User: The target is an E2F/DP family winged-helix DNA-binding domain-containing protein from Otomorpha.

Target sequence: THTHTTEPHFAWHYRCDVSLWKLTKRFMELFCMAPDGILDLKEATQKLGTHKRRVYDITNVLFGIDVIQKESANKIKWS

Starting antibody Fv, numbered sequentially along each chain: VH: EVQLQQSGAELVKPGASVKLSCTASGFRLDIYDIHWVKQRPEQGLEWIGRILPLVGSKKYDPKFQGKATITADTSSNTAYLQLSSLTSEDTAVYYCARSPGRFYWGQGTTLTVSS VL: DIVLTQSQKFMSTSVGDRVSVTCKASQNVGNILAWYQQKPGQSPKALIYSVSKRYSGVPDRFTGSGSGTDFTLTISNVQSEDLAEYFCQQYNPNKMTFGGGTKLEIK

Computed backbone of the complex, before any changes:
Amino acid sequence: THTHTTEPHFAWHYRCDVSLWKLTKRFMELFCMAPDGILDLKEATQKLGTHKRRVYDITNVLFGIDVIQKESANKIKWS
Amino acid sequence: EVQLQQSGAELVKPGASVKLSCTASGFRLDIYDIHWVKQRPEQGLEWIGRILPLVGSKKYDPKFQGKATITADTSSNTAYLQLSSLTSEDTAVYYCARSPGRFYWGQGTTLTVSS
Amino acid sequence: DIVLTQSQKFMSTSVGDRVSVTCKASQNVGNILAWYQQKPGQSPKALIYSVSKRYSGVPDRFTGSGSGTDFTLTISNVQSEDLAEYFCQQYNPNKMTFGGGTKLEIK
């Protein structure tokens, strides 16, 4: 039998759904196409192929750690 | 102010490895894409790859897979480019650059590979 | 791979002139195209993004235009400090590429 690892590689993300974490990585990668640092949330939702709620889940986390700030109604800005 | 300060010039022998550094000031490096770009006079600018440390994302141009390894150390606010099995073709100026937003470029590091 | 071709490697002009640097993409890049200036001994400086949007601090004599596969950087009222090499860049996050550059000389 295998010995259990006490500090798994993904411990920091245990509270997040794995699919949400993968979606968050793709969301942040979209910003590398935005040289002005502004992303349209409608465009992001379409490009990620997901629901608005999932995008809001992502942006709530990123707002909470000061990665993004609101630019206008549907646009966010990189801090 | 936003700055990327790169390590000094390197003179190395063929077959060796080298690790170049790029230290950010004025911003958190871990929340940005940090790119590495190679420049030779006759080859122009060649994108090597990038790292987005916060989410552990890396991408490399296929021409540099196996040659280049990009890493970052959040605690020192520093990104690194390691080049292995050096040859004369690796002689170049290497830049780091930050995105998204305005691309800010480091000052460049000259690497010379010579017997 | 998206290849960016700058067919003119060298251009010569005079102060006060209008000059255009061209960039042709091997396939449609949409609006993911930028222009850079590099002066001798310096790192590249970003001028234009999204084809036609100027970064803050870039003089308005620099304008970008084009669409699809054909793009142009126009410098109006050329100044002596515009002596530089100019590169186009497509910045697709999966593979970034650069044009071969156009060296602008001021006589």

Model: All structures and binding outcomes here are computed predictions, and none has been measured.

User: Which direction does binding move with VH isoleucine 31 to leucine?

Model: Downward, in the prediction. In CDR-H1, Ile31 rests against the target's Val67 and makes a backbone hydrogen bond to its Trp78. The leucine candidate has no reliable modelled pose, so its contacts are unknown. The starting design remains the running best.

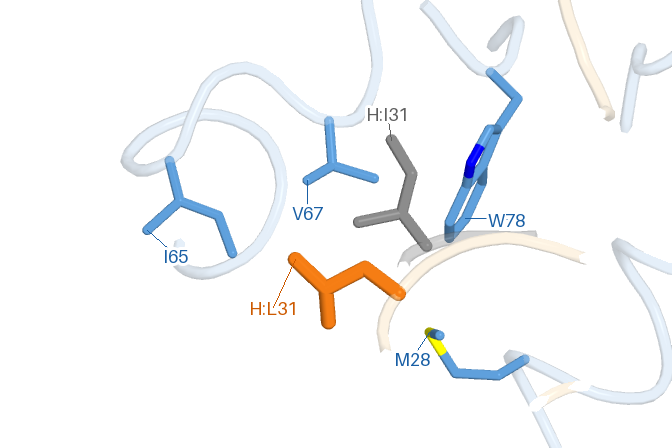
VH isoleucine 31 to leucine near target Met28, Val67 and Trp78, with the old side chain gray, the new one orange and target residues blue. Here and below, any dashes link polar atoms that lie close in one sampled model; the text goes by what most predictions agree on, which may be fewer bonds.

User: Is binding lost with VH glycine 101 to tryptophan?

Model: Yes, predicted binding declines. Gly101 in CDR-H3 bonds backbone to backbone with the target's loop at Ala34 and Pro35. So close an approach may leave no room for a bulky ring, though this candidate's pose is too uncertain to tell. Glycine stays.

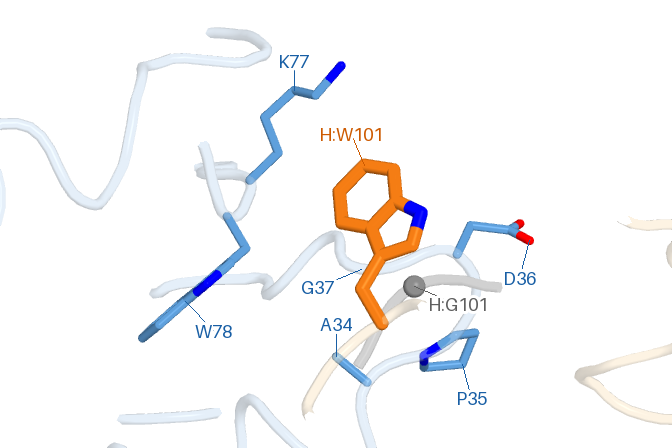
VH glycine 101 to tryptophan beside target Ala34 to Gly37, Lys77 and Trp78.

User: Is VL isoleucine 32 to tyrosine harmful or helpful?

Model: Helpful, the prediction suggests. Ile32 in CDR-L1 lies against target Met33, whereas tyrosine only grazes target Lys47. Elsewhere, VL Pro93 leaves target Cys32 and Met33, VH Pro100 meets target Ala34, and VH Ser99 and VL Tyr55 gain hydrogen bonds to the target backbone at Cys32 and Pro35, respectively. The benefit may come from this resettling. The candidate becomes the running best.

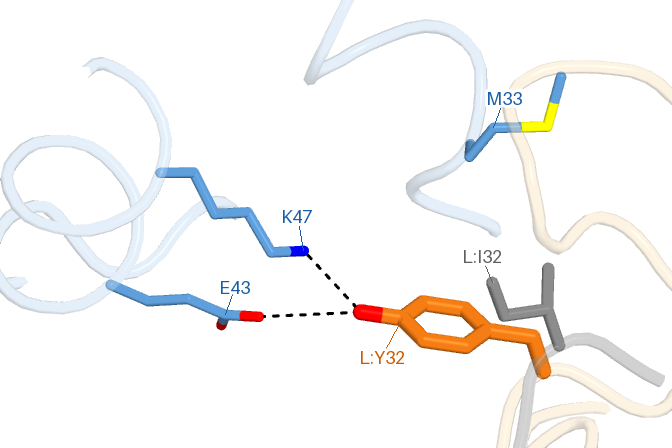
VL isoleucine 32 to tyrosine with target Met33, Glu43 and Lys47.

User: Give a verdict on VH isoleucine 31 to leucine in this new background: tighter, looser, or same binding?

Model: Looser, as modelled. Leucine keeps both the contact with target Val67 and the backbone bond to target Trp78, so the contacts don't explain the decline. Isoleucine's branching near the backbone may suit this loop better, and it stays.

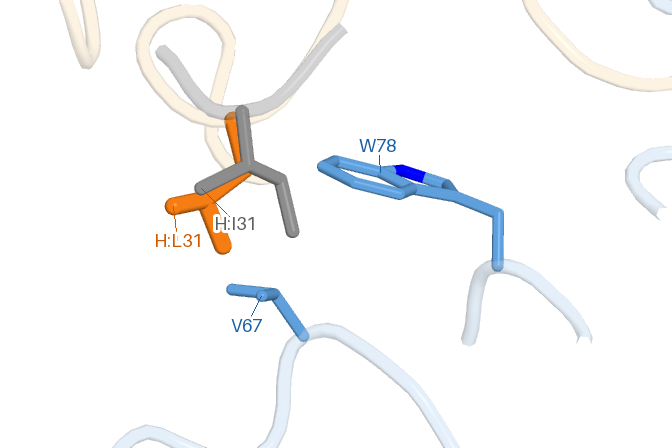
VH isoleucine 31 to leucine beside target Val67 and Trp78.

User: Do VH proline 53 to threonine and VL asparagine 94 to aspartate together make this a better binder?

Model: Yes, they are predicted to. Position 53 in CDR-H2 has no lasting target contact with either residue. Asn94 in CDR-L3 brushes target Glu29, Cys32 and Met33, while aspartate makes no consistent contact. VH Leu52 gains packing against target Glu29 and Cys32, although VH Ser57, VH Pro100 and VL Tyr91 lose their respective contacts with target Glu29, Ala34 and Met33. The effect seems indirect, and neither substitution can be credited alone. Both enter the running best.

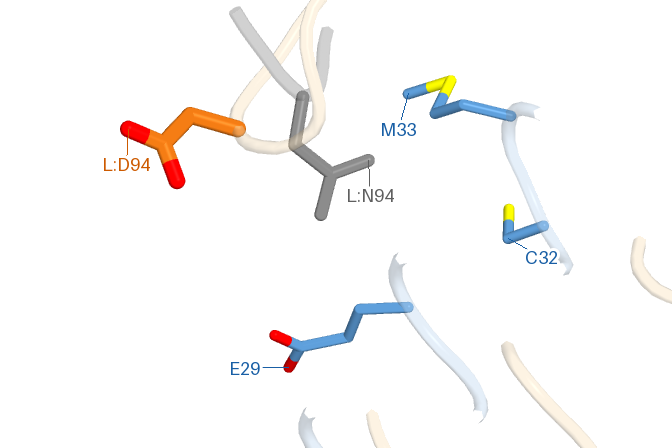
VL asparagine 94 to aspartate near target Glu29, Cys32 and Met33.

User: Which direction does binding move with VH isoleucine 31 to leucine plus VL asparagine 92 to glycine?

Model: Sharply downward, by prediction. Leu31 preserves the contacts with target Val67 and Trp78. In CDR-L3, Asn92 has no stable contact, and glycine just skims target Met33. VL Tyr91 regains target Met33, while VH Leu52 loses target Cys32. Leucine's earlier showing makes it a suspect, but these small shifts hardly explain so large a drop. Neither substitution is kept.

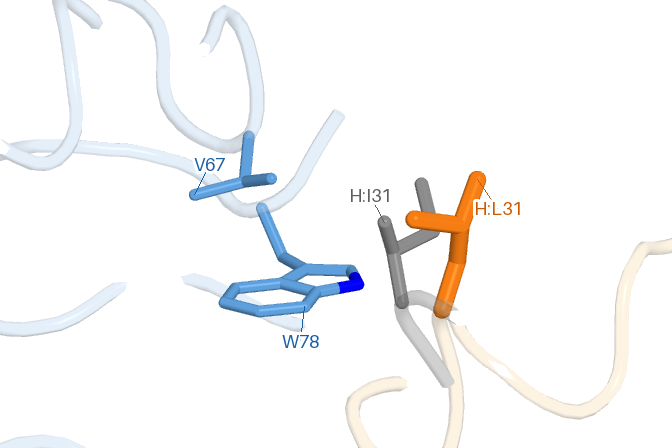
VH isoleucine 31 to leucine, in the paired candidate, with target Val67 and Trp78.

User: Is binding lost with VH aspartate 33 to alanine?

Model: No, it's predicted to be gained. Both residues sit against target Cys32 from CDR-H1, and a methyl group probably suits that largely nonpolar neighbor better than a charge that is costly to bury. VH Ile31 and Leu52 now lean on target Trp78, and VH Ser57 recovers its hydrogen bond to target Glu29. That comes despite losing Ile31's backbone bond, Leu52's contact with Glu29 and VH Arg50's with Cys32. Alanine joins the running best.

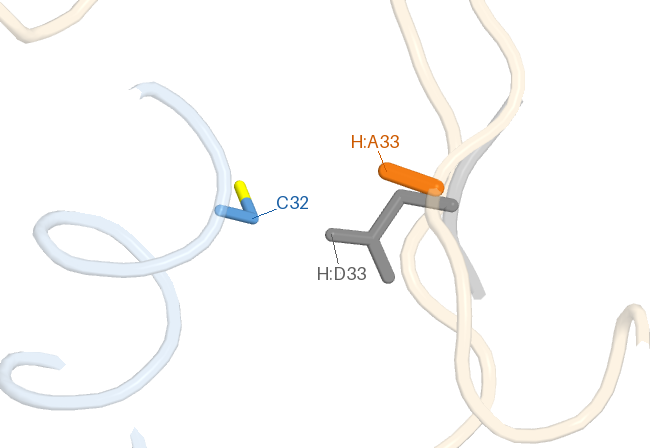
VH aspartate 33 to alanine beside target Cys32.

User: Is VH serine 99 to tyrosine, with VH proline 100 to leucine, harmful or helpful?

Model: Very harmful, according to the prediction. Ser99 hydrogen-bonds to the backbone of target Cys32; tyrosine instead spreads over Cys32, Met33 and Ala34 and bonds to the Ala34 backbone. Pro100 nestles against target Cys32, Ala34 and Trp78, but leucine keeps only Trp78. Despite some new packing elsewhere, VH Gly101 and Arg102 lose their backbone bonds to target Ala34 and Pro35. The added bulk may pry CDR-H3 off that loop. The pair is dropped.

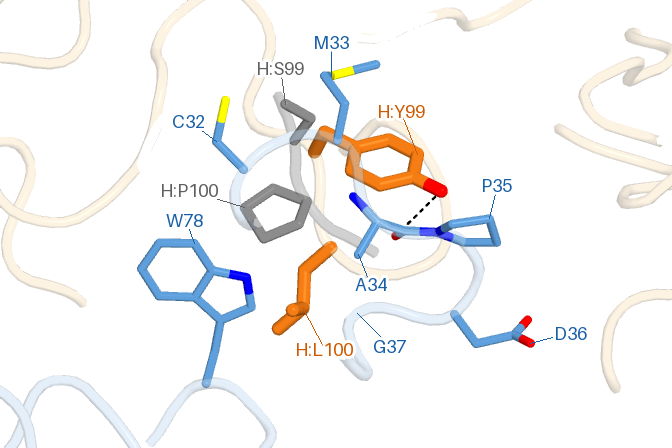
VH serine 99 to tyrosine and proline 100 to leucine with target Cys32 to Gly37 and Trp78.

User: Give a verdict on VH proline 100 to valine: tighter, looser, or same binding?

Model: Looser, in the model. Valine retains target Cys32 and Trp78 but misses Ala34. VH Ile31 and Leu52 also stop packing against Trp78, though Ile31 regains its backbone bond. Proline's ring may hold CDR-H3 in a shape that fits this patch, so the running best is unchanged.

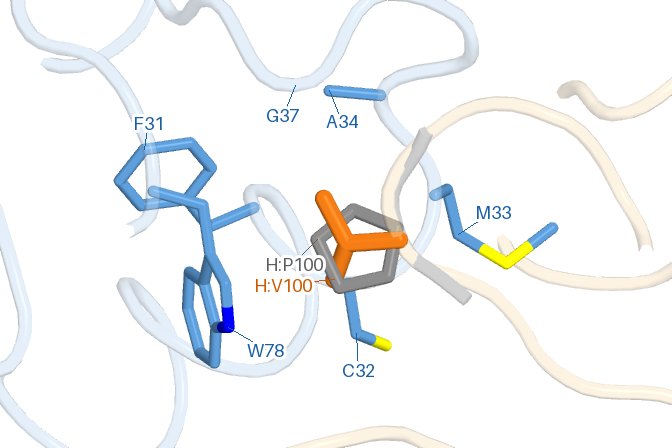
VH proline 100 to valine among target Phe31 to Ala34, Gly37 and Trp78.

User: Does VH glycine 56 to aspartate make this a better binder?

Model: No, predicted binding is about the same. Gly56 in CDR-H2 has only glancing contact with target Lys25. Aspartate hydrogen-bonds to that lysine through the backbone, with no evident benefit, perhaps because water competes well for such bonds. Glycine stays.

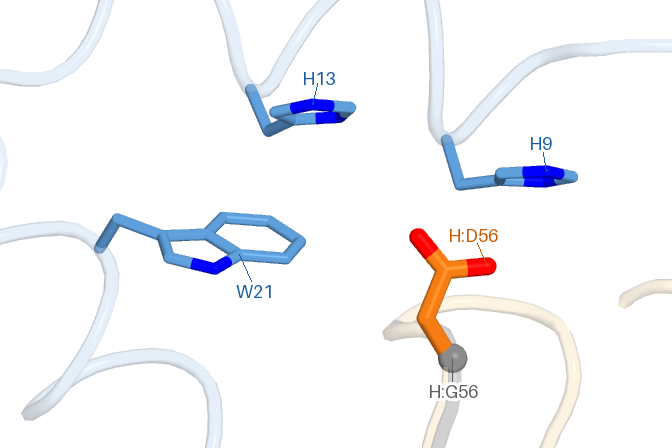
VH glycine 56 to aspartate with target His9, His13 and Trp21, the old binder overlaid on the new pose.

User: Which direction does binding move with VH proline 100 to leucine alone?

Model: Downward, as computed. Leucine keeps target Cys32 and Trp78 and adds Met28 and Phe31, yet loses Ala34. VH Gly101's backbone bond to Ala34 goes too, as does the packing of VH Ile31 and Leu52 against Trp78. Extra greasy contact apparently cannot replace proline's fit, and proline stays. The steeper fall with VH Tyr99 present suggests that tyrosine adds its own cost.

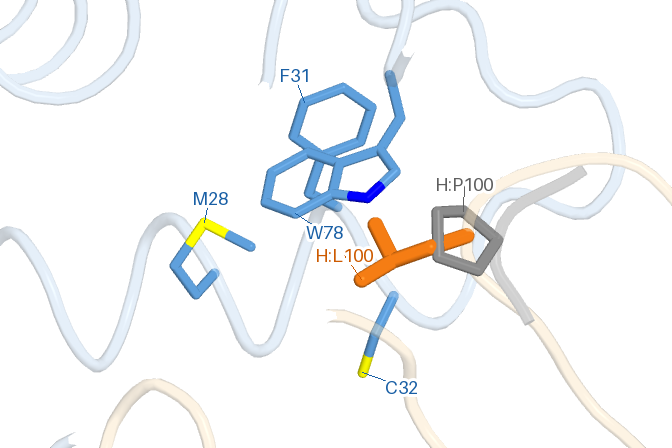
VH proline 100 to leucine with target Met28, Phe31, Cys32 and Trp78, the old binder overlaid on the new pose.

User: Is binding lost with VL tyrosine 32 to glutamine?

Model: No, it's predicted to be preserved. In the running best, Tyr32 now hydrogen-bonds to target Glu43 and Lys47, while glutamine merely brushes Lys47. Those bonds therefore seem dispensable, and the earlier gain may owe more to removing isoleucine than to adding tyrosine. With no advantage for glutamine, tyrosine remains.

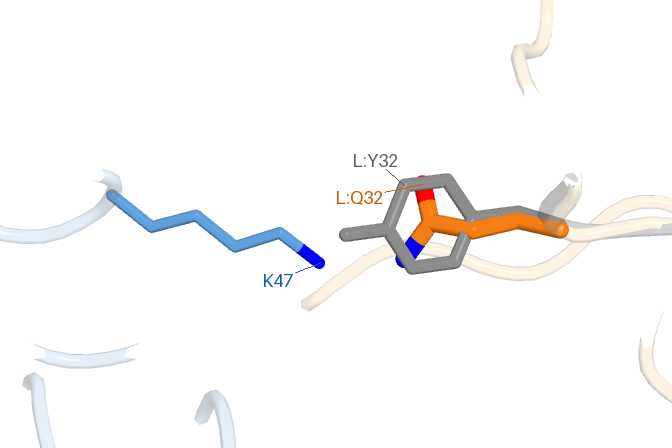
VL tyrosine 32 to glutamine near target Lys47, the old binder overlaid on the new pose.

User: Is VH proline 100 to tyrosine harmful or helpful?

Model: Strongly harmful, the model suggests. Tyrosine meets target Phe31, Cys32 and Trp78 but, like valine and leucine, gives up Ala34. VH Leu52 loses target Trp78, and VL Tyr55 loses its bond to the backbone of target Pro35. The large ring probably disturbs a site that fits compact proline, which is retained.

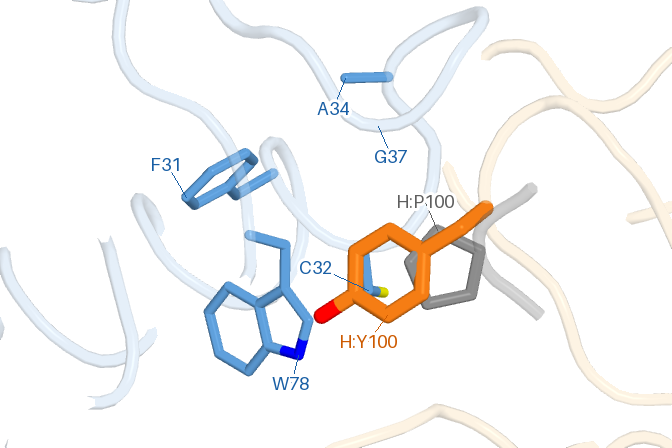
VH proline 100 to tyrosine with target Phe31, Cys32, Ala34, Gly37 and Trp78, the old binder overlaid on the new pose.

User: Give a verdict on VL asparagine 92 to glycine alone: tighter, looser, or same binding?

Model: About the same, by prediction. Asparagine has no firm contact, and glycine only grazes target Met33. VL Asp94 comes near the like-charged target Glu29 without an apparent net penalty. This points toward VH Leu31, or the combination, as the source of the earlier paired drop, though the background now differs. Asparagine stays.

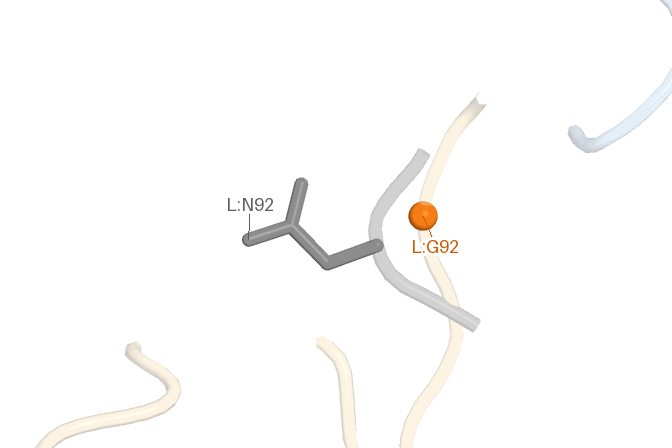
VL asparagine 92 to glycine, with no target residue close enough to draw.

User: Does VH lysine 58 to threonine make this a better binder?

Model: No, it's essentially no different in the prediction. Neither residue at this CDR-H2 position engages the target steadily, which probably explains the tolerance. VH Asp30 picks up a contact with target His9, to no clear effect. The running best keeps lysine.

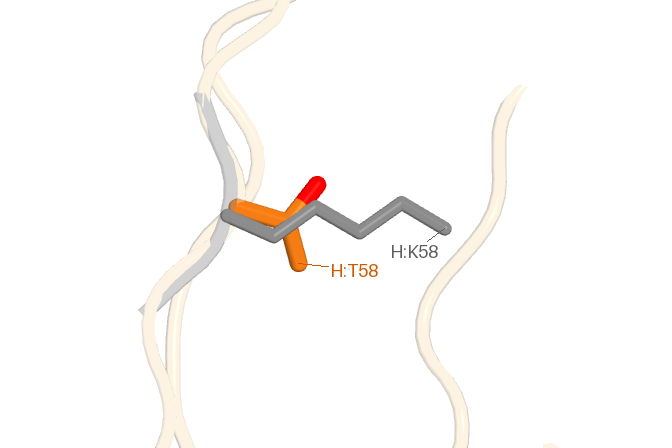
VH lysine 58 to threonine, the old binder overlaid on the new pose, with no target residue close enough to draw.

User: Which direction does binding move with VH glycine 101 to valine?

Model: Downward, the prediction says. Valine preserves the backbone bond to target Ala34, but VL Tyr55 loses its bond to the backbone of target Pro35. Together with the tryptophan result, this suggests that a side chain here crowds the loops or restricts a turn that glycine makes easily. Glycine is kept.

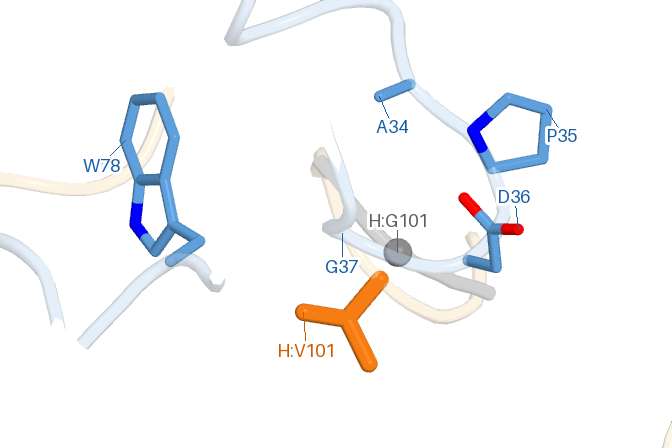
VH glycine 101 to valine with target Ala34 to Gly37 and Trp78, the old binder overlaid on the new pose.

User: Is binding lost with VH histidine 35 to tyrosine?

Model: Yes, modelled binding declines. His35 in CDR-H1 touches target Met33. Tyrosine keeps that contact and adds a hydrogen bond to the backbone of target Cys32, but VH Ile31 and Leu52 no longer pack against target Trp78, though Ile31's backbone bond returns. The longer side chain may shift how VH sits. Histidine stays.

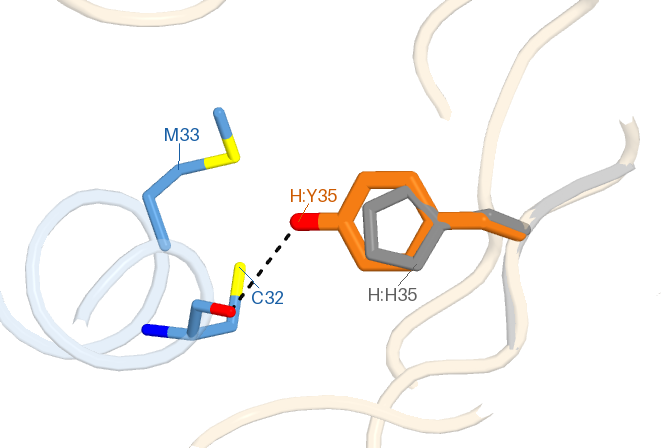
VH histidine 35 to tyrosine with target Cys32 and Met33, the old binder overlaid on the new pose.

User: Which design is best overall?

Model: It carries VH aspartate 33 to alanine, VH proline 53 to threonine, VL isoleucine 32 to tyrosine and VL asparagine 94 to aspartate. It is predicted to bind far better than the start, with a confidently modelled interface.

Final sequences: VH: EVQLQQSGAELVKPGASVKLSCTASGFRLDIYAIHWVKQRPEQGLEWIGRILTLVGSKKYDPKFQGKATITADTSSNTAYLQLSSLTSEDTAVYYCARSPGRFYWGQGTTLTVSS VL: DIVLTQSQKFMSTSVGDRVSVTCKASQNVGNYLAWYQQKPGQSPKALIYSVSKRYSGVPDRFTGSGSGTDFTLTISNVQSEDLAEYFCQQYNPDKMTFGGGTKLEIK

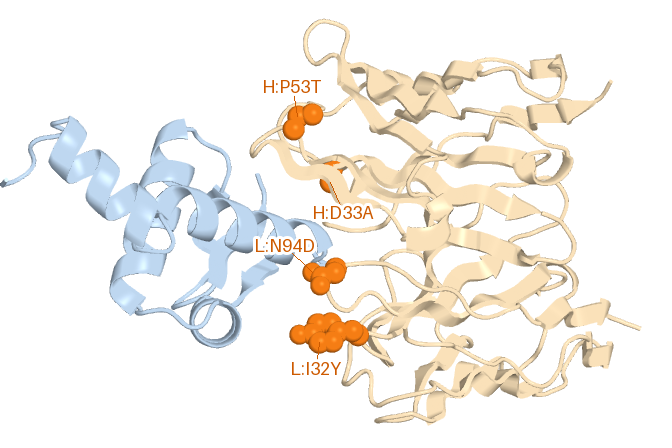
The whole final complex, target pale blue and binder pale orange, with side chains that differ from the start as orange spheres.

User: What does this target want from a binder?

Model: The predictions favor a close, largely nonpolar fit around the target's helix at Met28, Cys32 and Met33 and its strand at Trp78. VH Ala33 suits Cys32 better than aspartate, and VH His35 and VL Met96 cover Met33. VH Ile31, Tyr32, Leu52 and Pro100 gather around Trp78, with isoleucine preferred to leucine at 31 and proline to every replacement tried at 100.

They also favor hydrogen bonds to the target backbone from Cys32 to Pro35, supplied by VH Ser99, Gly101 and Arg102 and VL Tyr55, while VL Tyr49 and Tyr91 flank Pro35. Polar tyrosine or glutamine serves at VL 32, and VH 56, VH 58 and VL 92 tolerate the single substitutions tried.

The things to avoid are a negative charge at VH 33 and added bulk at VH 35 or 99 to 101, where new contacts, when they form, come at the expense of existing ones and predicted binding falls.